# Substitutions in a nanobody against an ankyrin repeat protein

The site posed a mixed chemical problem: a binder had to accommodate acidic side chains, exposed backbone groups, and a tyrosine and leucine, spread across several loops and a helix. The target was an ankyrin repeat domain-containing protein from Enterobacteriaceae, possibly a single domain of it.

Target sequence: MTPANDVLSKQISELAYKGQWEPLLNVLENYPSFINAASEKGYTPLHQAAWHGAKRPVIGKLLRMGADKTLATYNKLQTPLDIALEKNR

Starting nanobody: QVQLQESGGGLVQAGGSLRLSCAASGRTFRLFAVGWFRQAPGKEREFVATVSRNGDSTVYADFVKGRFTLSRDNAKNMVYLQMNSLKPEDTAVYYCGAGNAFAGATTTYYYPYWGQGTQVTVSS

Computed backbone of the complex, before any changes:
């Protein structure tokens, strides 16, 4: 169980890092408890969506699935909104 | 960013109780979930329990079986692990960690910040 959680969290983080929203959302629909799975640097799918400037349907879907917009990254302590503002999104 | 220090360990007879504390410094403590892990000699760190950053959700490892209670006091930047009905197999160094953990996040992967550990020894 525990190794599968790490593997799935790393897969989700990689998809979000690459901006691959359709595969990401498909995985999250199958494993909805991982909606806030963070990378080693503390980035959740919503943080990465903010970084990439993902379109509103993607952001909306993540929020409806329970993405937590108040979580902070580890290094800069940024919420998804902080990232969006920094990136002028 | 978060500095953590465990305390409250010691020697106790089987069936006894201990209360471990995790003291945090740094203004960002309230941003993260806090978990307890333990490590016996020659073993990897093993998940014990985690509490959400607001204190409204806790998850325990199966071996806990209701013997331990995890709570947090964000006003004091403290997390407490009340350990009851202790067994010799609970003997380990106990570590607190902090990070963006969610329900089901039971490995060290989710916790970048760690304390130095406190020894718990349970004798027969």
């Amino acid at each position: 169980m525990t190794p599968a959680n790490d593997v799935l969290s790393k897969q989700i983080s990689e998809l979000a890092y690459k901006g691959q929203w359709e595969p990401l959302l498909n995985v999250l629909e199958n494993y909805p408890s991982f909606i806030n799975a963070a990378s080693e640097k503390g980035y959740t799918p919503l943080h990465q969506a903010a970084w990439h400037g993902a379109k509103r349907p993607v952001i909306g879907k993540l929020l409806r699935m329970g993405a937590d917009k108040t979580l902070a990254t580890y290094n800069k302590l940024q919420t998804p909104l902080d990232i969006a503002l920094e990136k002028n999104r | 960013q978060v500095q953590l220090q465990e305390s409250g360990g010691g020697l106790v007879q089987a069936g006894g109780s201990l209360r471990l504390s995790c003291a945090a410094s740094g203004r960002t403590f309230r941003l993260f979930a806090v978990g307890w892990f333990r490590q016996a000699p020659g073993k990897e760190r093993e998940f014990v329990a985690t509490v959400s950053r607001n204190g409204d959700s806790t998850v325990y490892a199966d071996f806990v079986k209701g013997r331990f209670t995890l709570s947090r006091d964000n006003a004091k930047n403290m997390v407490y692990l009340q350990m009851n009905s202790l067994k010799p197999e609970d003997t380990a160094v106990y570590y607190c960690g902090a990070g963006n953990a969610f329900a089901g996040a039971t490995t060290t992967y989710y916790y970048p910040y760690w304390g130095q550990g406190t020894q718990v020894t349970v004798s027969s």

All structures were predicted, and every binding outcome was computed from them rather than measured. Numbering runs sequentially along each chain, without an antibody scheme.

Of the nanobody's binding loops, CDR1 initially lay against target Tyr74 and Leu77, CDR2 met target Asp68, and CDR3 stretched from the target's first helix to its Tyr74. This design was the first running best.

## Trial 1: asparagine in place of Tyr109, phenylalanine in place of Pro112

With these two CDR3 substitutions, predicted binding was far weaker. Binder Tyr109 had rested against target Asp6, Lys10 and Glu40, and binder Pro112 against target Tyr74. The variant could not be placed reliably, and neither substitution could be blamed alone.

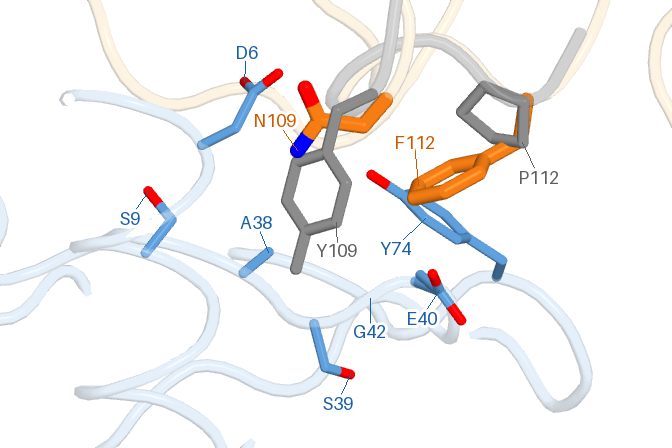
Asparagine in place of Tyr109 and phenylalanine in place of Pro112 are overlaid on the earlier pose near target Asp6, Glu40 and Tyr74, with old side chains gray, new ones orange and target residues blue. Only one of the repeated predictions is pictured each time, with dashes for its possible hydrogen bonds; the text follows the consensus of the predictions, so the two can differ.

## Trial 2: tryptophan in place of Arg53

Tryptophan at this CDR2 position was computed to be highly unfavorable. The arginine had formed a salt bridge with target Asp68, hydrogen-bonded to the backbone and side chain of target Thr70, and touched target Leu71. No dependable pose emerged, plausibly because a neutral indole cannot reproduce that charged network.

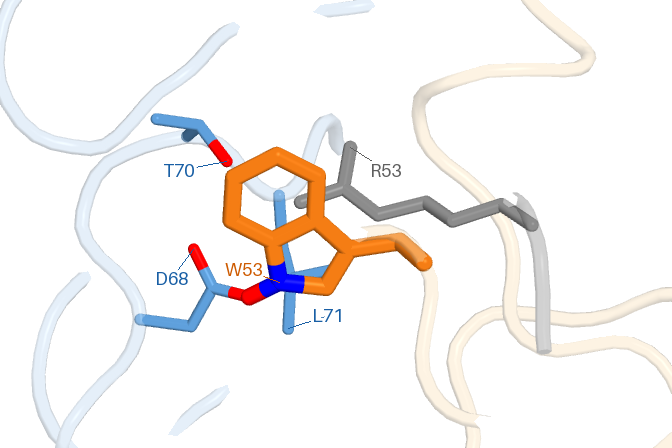
Tryptophan in place of Arg53 is shown beside target Asp68, Thr70 and Leu71.

## Trial 3: serine in place of Leu31, histidine in place of Tyr109

This double variant was expected to be a much weaker binder. Leu31 in CDR1 had only grazed target Ala72 and Leu77, whereas binder Tyr109 had spanned the target's helix and Glu40. Losing the larger ring was a plausible cause, but the changes were not separated and the new pose was uncertain.

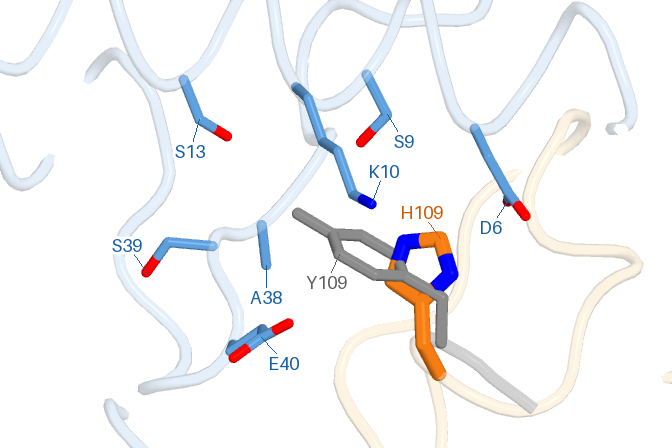
Histidine in place of Tyr109 appears near target Asp6, Lys10 and Glu40.

## Trial 4: glycine in place of Thr28, serine in place of Thr107

The modelled interface improved with these smaller residues, and the variant became the running best. In CDR1, Gly28 kept little of threonine's contact with target Leu77, but binder Leu31 now settled against target Ala72 and Leu77. In CDR3, Ser107 retained the hydrogen bond to target Asp6 while shedding threonine's packing against target Thr2 and Asp6. Binder Tyr109 also gained contact with target Ser9. Trimming may have let neighbouring residues fit better, though the credit belonged to the pair.

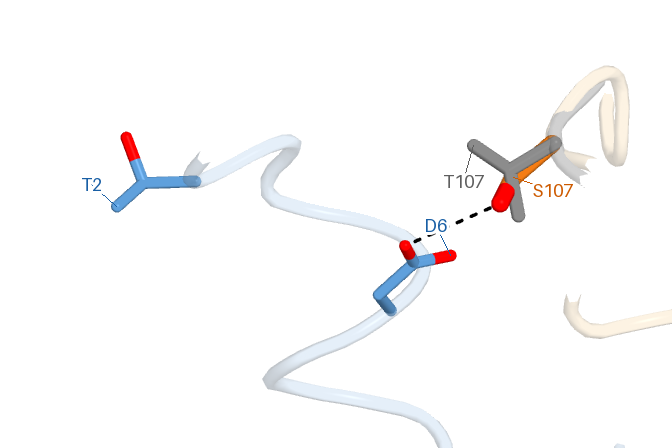
Serine in place of Thr107 is drawn with target Thr2 and Asp6.

## Trial 5: asparagine in place of Tyr109, isoleucine in place of Pro112

Against the new running best, this pair made predicted binding much weaker. Binder Tyr109 had contacted target Asp6, Ser9, Lys10 and Glu40 and hydrogen-bonded to the backbone of target Ala38, while binder Pro112 had met target Tyr74. Asparagine probably lacked tyrosine's reach, but without a trustworthy pose its effect could not be distinguished from isoleucine's.

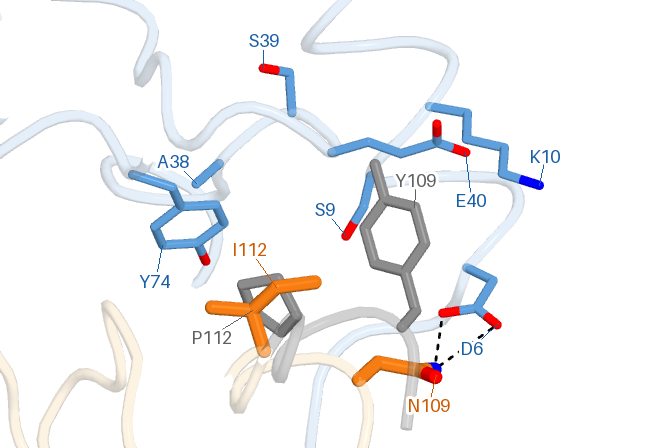
Asparagine in place of Tyr109 and isoleucine in place of Pro112 appear with target Asp6, Ala38, Glu40 and Tyr74.

## Trial 6: arginine in place of Asn100

Arginine here in CDR3 was computed to be strongly unfavorable. Binder Asn100 had hydrogen-bonded to the backbone of target Ala72, and had both leaned on target Tyr74 and bonded to it through its own backbone. The variant had no reliable placement, suggesting that a long, charged side chain did not suit such a close approach.

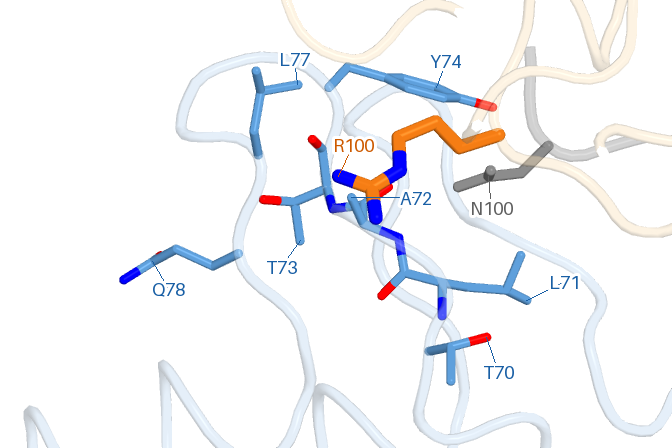
Arginine in place of Asn100 is laid onto the earlier pose beside target Ala72, Thr73 and Tyr74.

## Trial 7: glycine in place of Arg53

The modelled interface deteriorated sharply with glycine. The salt bridge to target Asp68 and hydrogen bonds to target Thr70 disappeared, and Gly53 made no lasting contact. Elsewhere, binder Leu31 lost target Leu77, and binder Tyr109 lost target Ser9 and Ala38. Since both bulky and minimal replacements fared badly, arginine's charge and hydrogen-bond donors seemed to be what mattered.

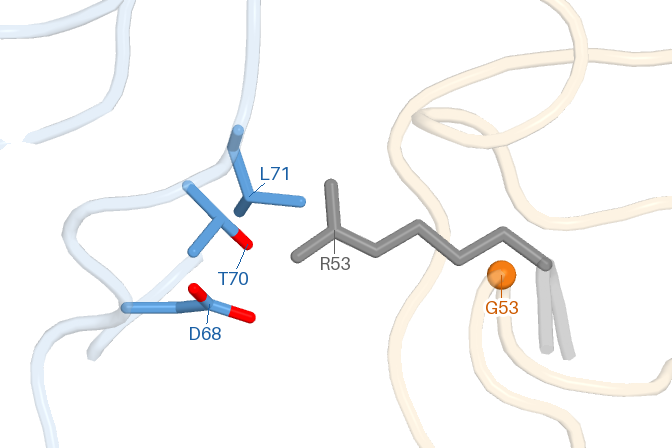
Glycine in place of Arg53 is shown with target Asp68, Thr70 and Leu71.

## Trial 8: leucine in place of Pro112

Predicted binding was weaker with leucine. Like proline, it lay against target Tyr74. The backbone of binder Tyr110 gained a hydrogen bond to that tyrosine, but binder Tyr113 stopped packing against it. The bulkier side chain may have disturbed how its neighbours shared the ring.

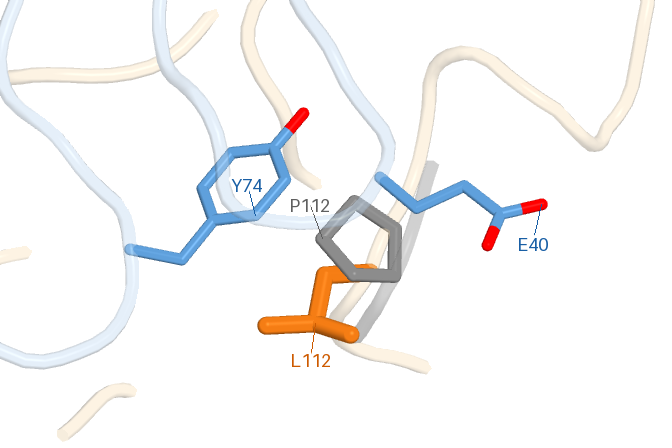
Leucine in place of Pro112 appears near target Glu40 and Tyr74.

## Trial 9: asparagine in place of Pro112

Asparagine made predicted binding stronger and was carried into the running best. It preserved the contact with target Tyr74, while binder Tyr109 gained target Ser39 and the backbone of binder Tyr110 bonded to target Tyr74. Leucine had produced that same bond, so the bond alone could not explain the gain. Asparagine's advantage may have been allowing it without costing binder Tyr113 its packing.

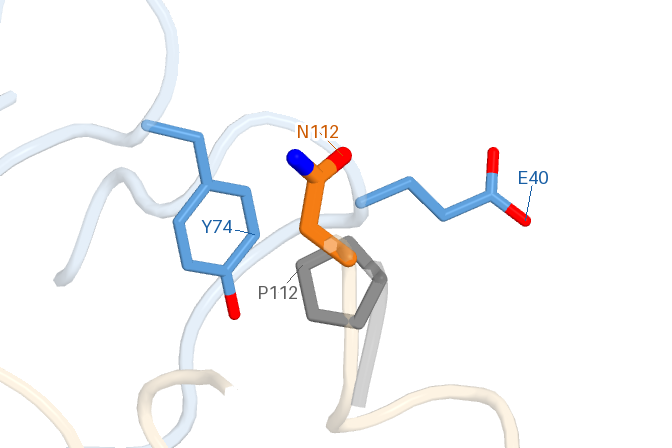
Asparagine in place of Pro112 appears near target Glu40 and Tyr74.

## Trial 10: valine in place of Phe32

The valine variant was expected to be a far weaker binder. Phe32 in CDR1 had covered target Tyr74 and Leu77, and without it the pose was unresolved. A short, branched side chain probably could not span both nonpolar surfaces.

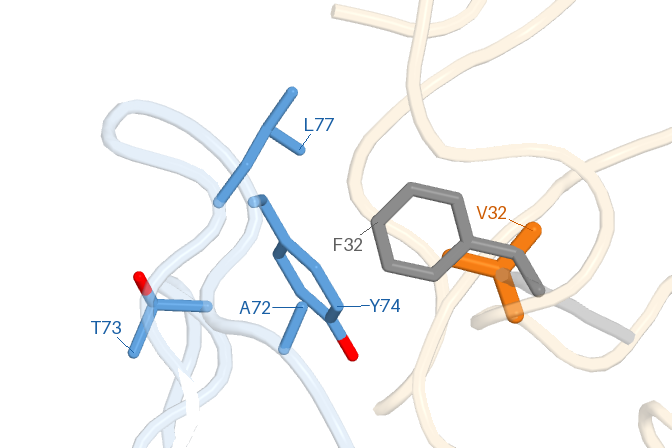
Valine in place of Phe32 is drawn with target Tyr74 and Leu77.

## Trial 11: arginine in place of Asn100, with Asn112 present

In this background too, arginine left predicted binding far weaker. Binder Asn100 had been bonding to the backbones of both target Gly42 and Ala72, besides contacting target Tyr74. Again no credible pose was found, consistent with a need for a compact polar group between these loops.

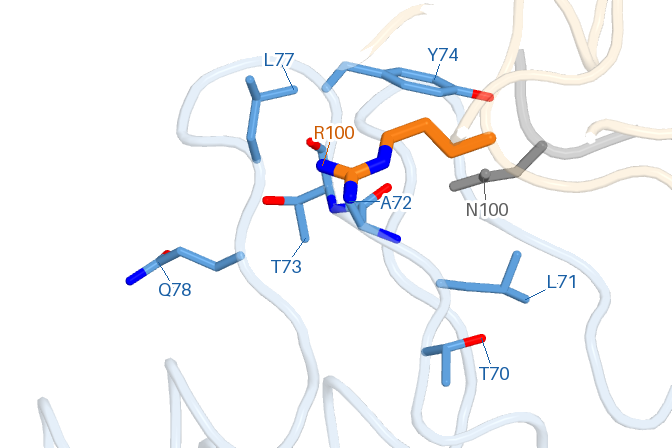
Arginine in place of Asn100 is superimposed on the earlier pose near target Ala72, Tyr74 and Leu77.

## Trial 12: leucine in place of Ser107

Leucine caused a large deterioration in the modelled interface. Serine's hydrogen bond to target Asp6 gave way to simple packing against that residue. Threonine and serine had both offered the carboxylate a hydroxyl, whereas leucine likely shielded it from water without supplying a partner.

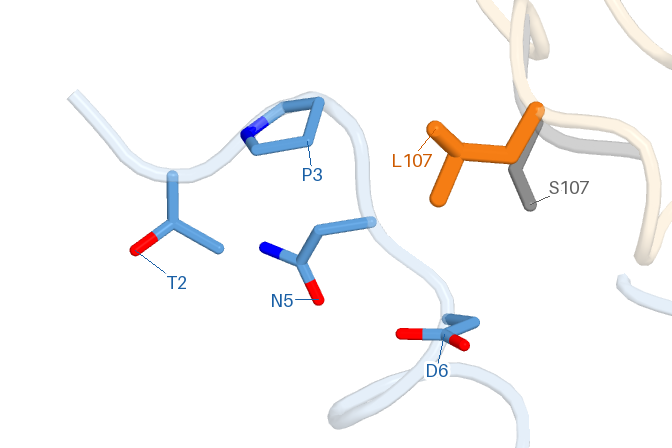
Leucine in place of Ser107 is shown beside target Thr2, Asn5 and Asp6.

## Trial 13: glutamine in place of Asn100, glycine in place of Ala101

Together these CDR3 substitutions were computed to be very unfavorable. Binder Asn100 had linked target Gly42, Ala72 and Tyr74, while binder Ala101 had no persistent contact. The variant's placement was uncertain. Glutamine's extra methylene may have mispositioned the amide, or glycine may have loosened the loop.

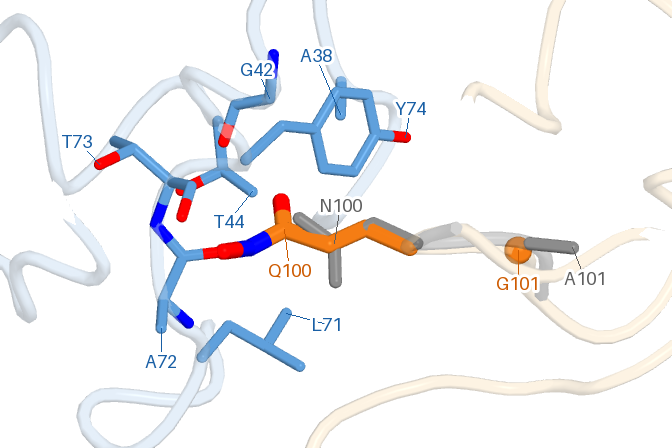
Glutamine in place of Asn100 and glycine in place of Ala101 appear with target Gly42, Ala72 and Tyr74.

## Trial 14: valine in place of Phe102

Predicted binding became much weaker with valine at this CDR3 position. The phenyl ring had rested on target Phe34 and Ala37, but valine reached only the alanine. The lost aromatic contact was the likely cost.

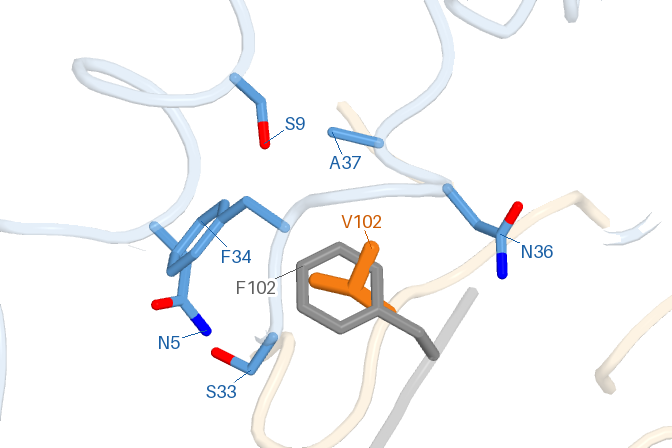
Valine in place of Phe102 is drawn near target Ser33, Phe34 and Ala37.

## Trial 15: asparagine in place of Thr106

This CDR3 variant was expected to be a stronger binder and became the running best. Threonine had hydrogen-bonded to target Thr2, whereas asparagine only brushed target Asn5. These contacts did not explain the improvement.

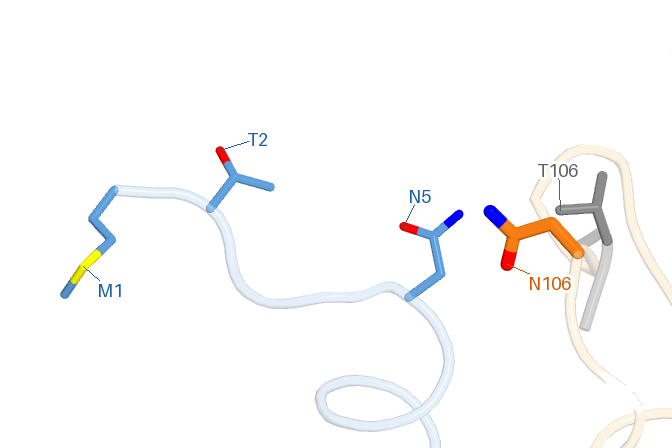
Asparagine in place of Thr106 is shown with target Met1, Thr2 and Asn5.

## Trial 16: glycine in place of Asn112

With glycine, the modelled interface deteriorated. Asparagine's packing against target Tyr74 dwindled to a faint touch. Binder Phe32 gained target Ala72, but binder Phe102 lost target Ser33. Position 112 apparently benefited from some side chain against the tyrosine.

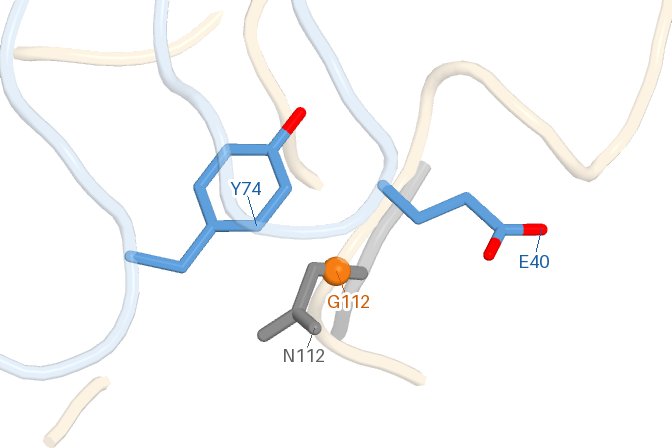
Glycine in place of Asn112 appears near target Glu40 and Tyr74.

## Trial 17: threonine in place of Asn106, phenylalanine in place of Asn112

The combination was computed to be unfavorable and was not kept. Binder Thr106 held no stable contact where asparagine had grazed target Asn5, and binder Phe112 still met target Tyr74. Binder Tyr110 lost its packing against target Asp6 and its bond to that residue's backbone. Because the trial also undid an earlier gain, phenylalanine's own effect remained unknown.

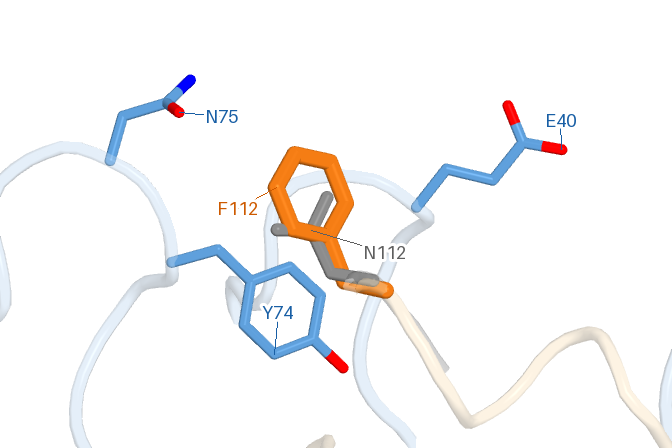
Phenylalanine in place of Asn112 is drawn with target Glu40, Tyr74 and Asn75.

## The resulting design

The overall best came from trial 15 and carried Gly28, Asn106, Ser107 and Asn112. Its predicted binding was far stronger than the starting nanobody's, and its interface was modelled with confidence.

Final sequence: QVQLQESGGGLVQAGGSLRLSCAASGRGFRLFAVGWFRQAPGKEREFVATVSRNGDSTVYADFVKGRFTLSRDNAKNMVYLQMNSLKPEDTAVYYCGAGNAFAGANSTYYYNYWGQGTQVTVSS

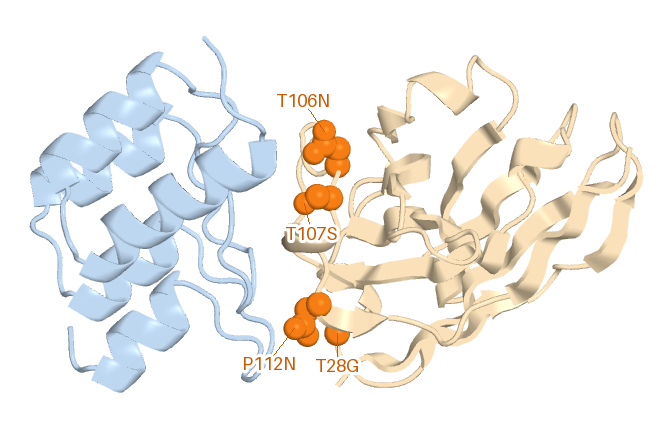
The whole final complex shows the target in pale blue and the binder in pale orange, with side chains that differ from the start as orange spheres.

## What this target wants from a binder

The predictions favored keeping two polar anchors on the binder: arginine at 53 for target Asp68 and Thr70, and a compact asparagine at 100 for the backbones of target Gly42 and Ala72. They also favored aromatic rings, with binder Phe32 on target Tyr74 and Leu77 and binder Phe102 on target Phe34 and Ala37. Binder Tyr109 appeared important too, although it was never changed alone. Binder Tyr110 and Tyr113 supplied further hydrogen bonds but went untested.

Predicted gains came from modest changes around these residues: serine at 107, keeping a hydroxyl for target Asp6, together with glycine at 28; asparagine at 112 against target Tyr74; and, for unclear reasons, asparagine at 106. The predictions argued against removing the charge at 53, lengthening the side chain at 100, shrinking either phenylalanine to valine, facing target Asp6 with leucine at 107, or putting leucine or glycine at 112.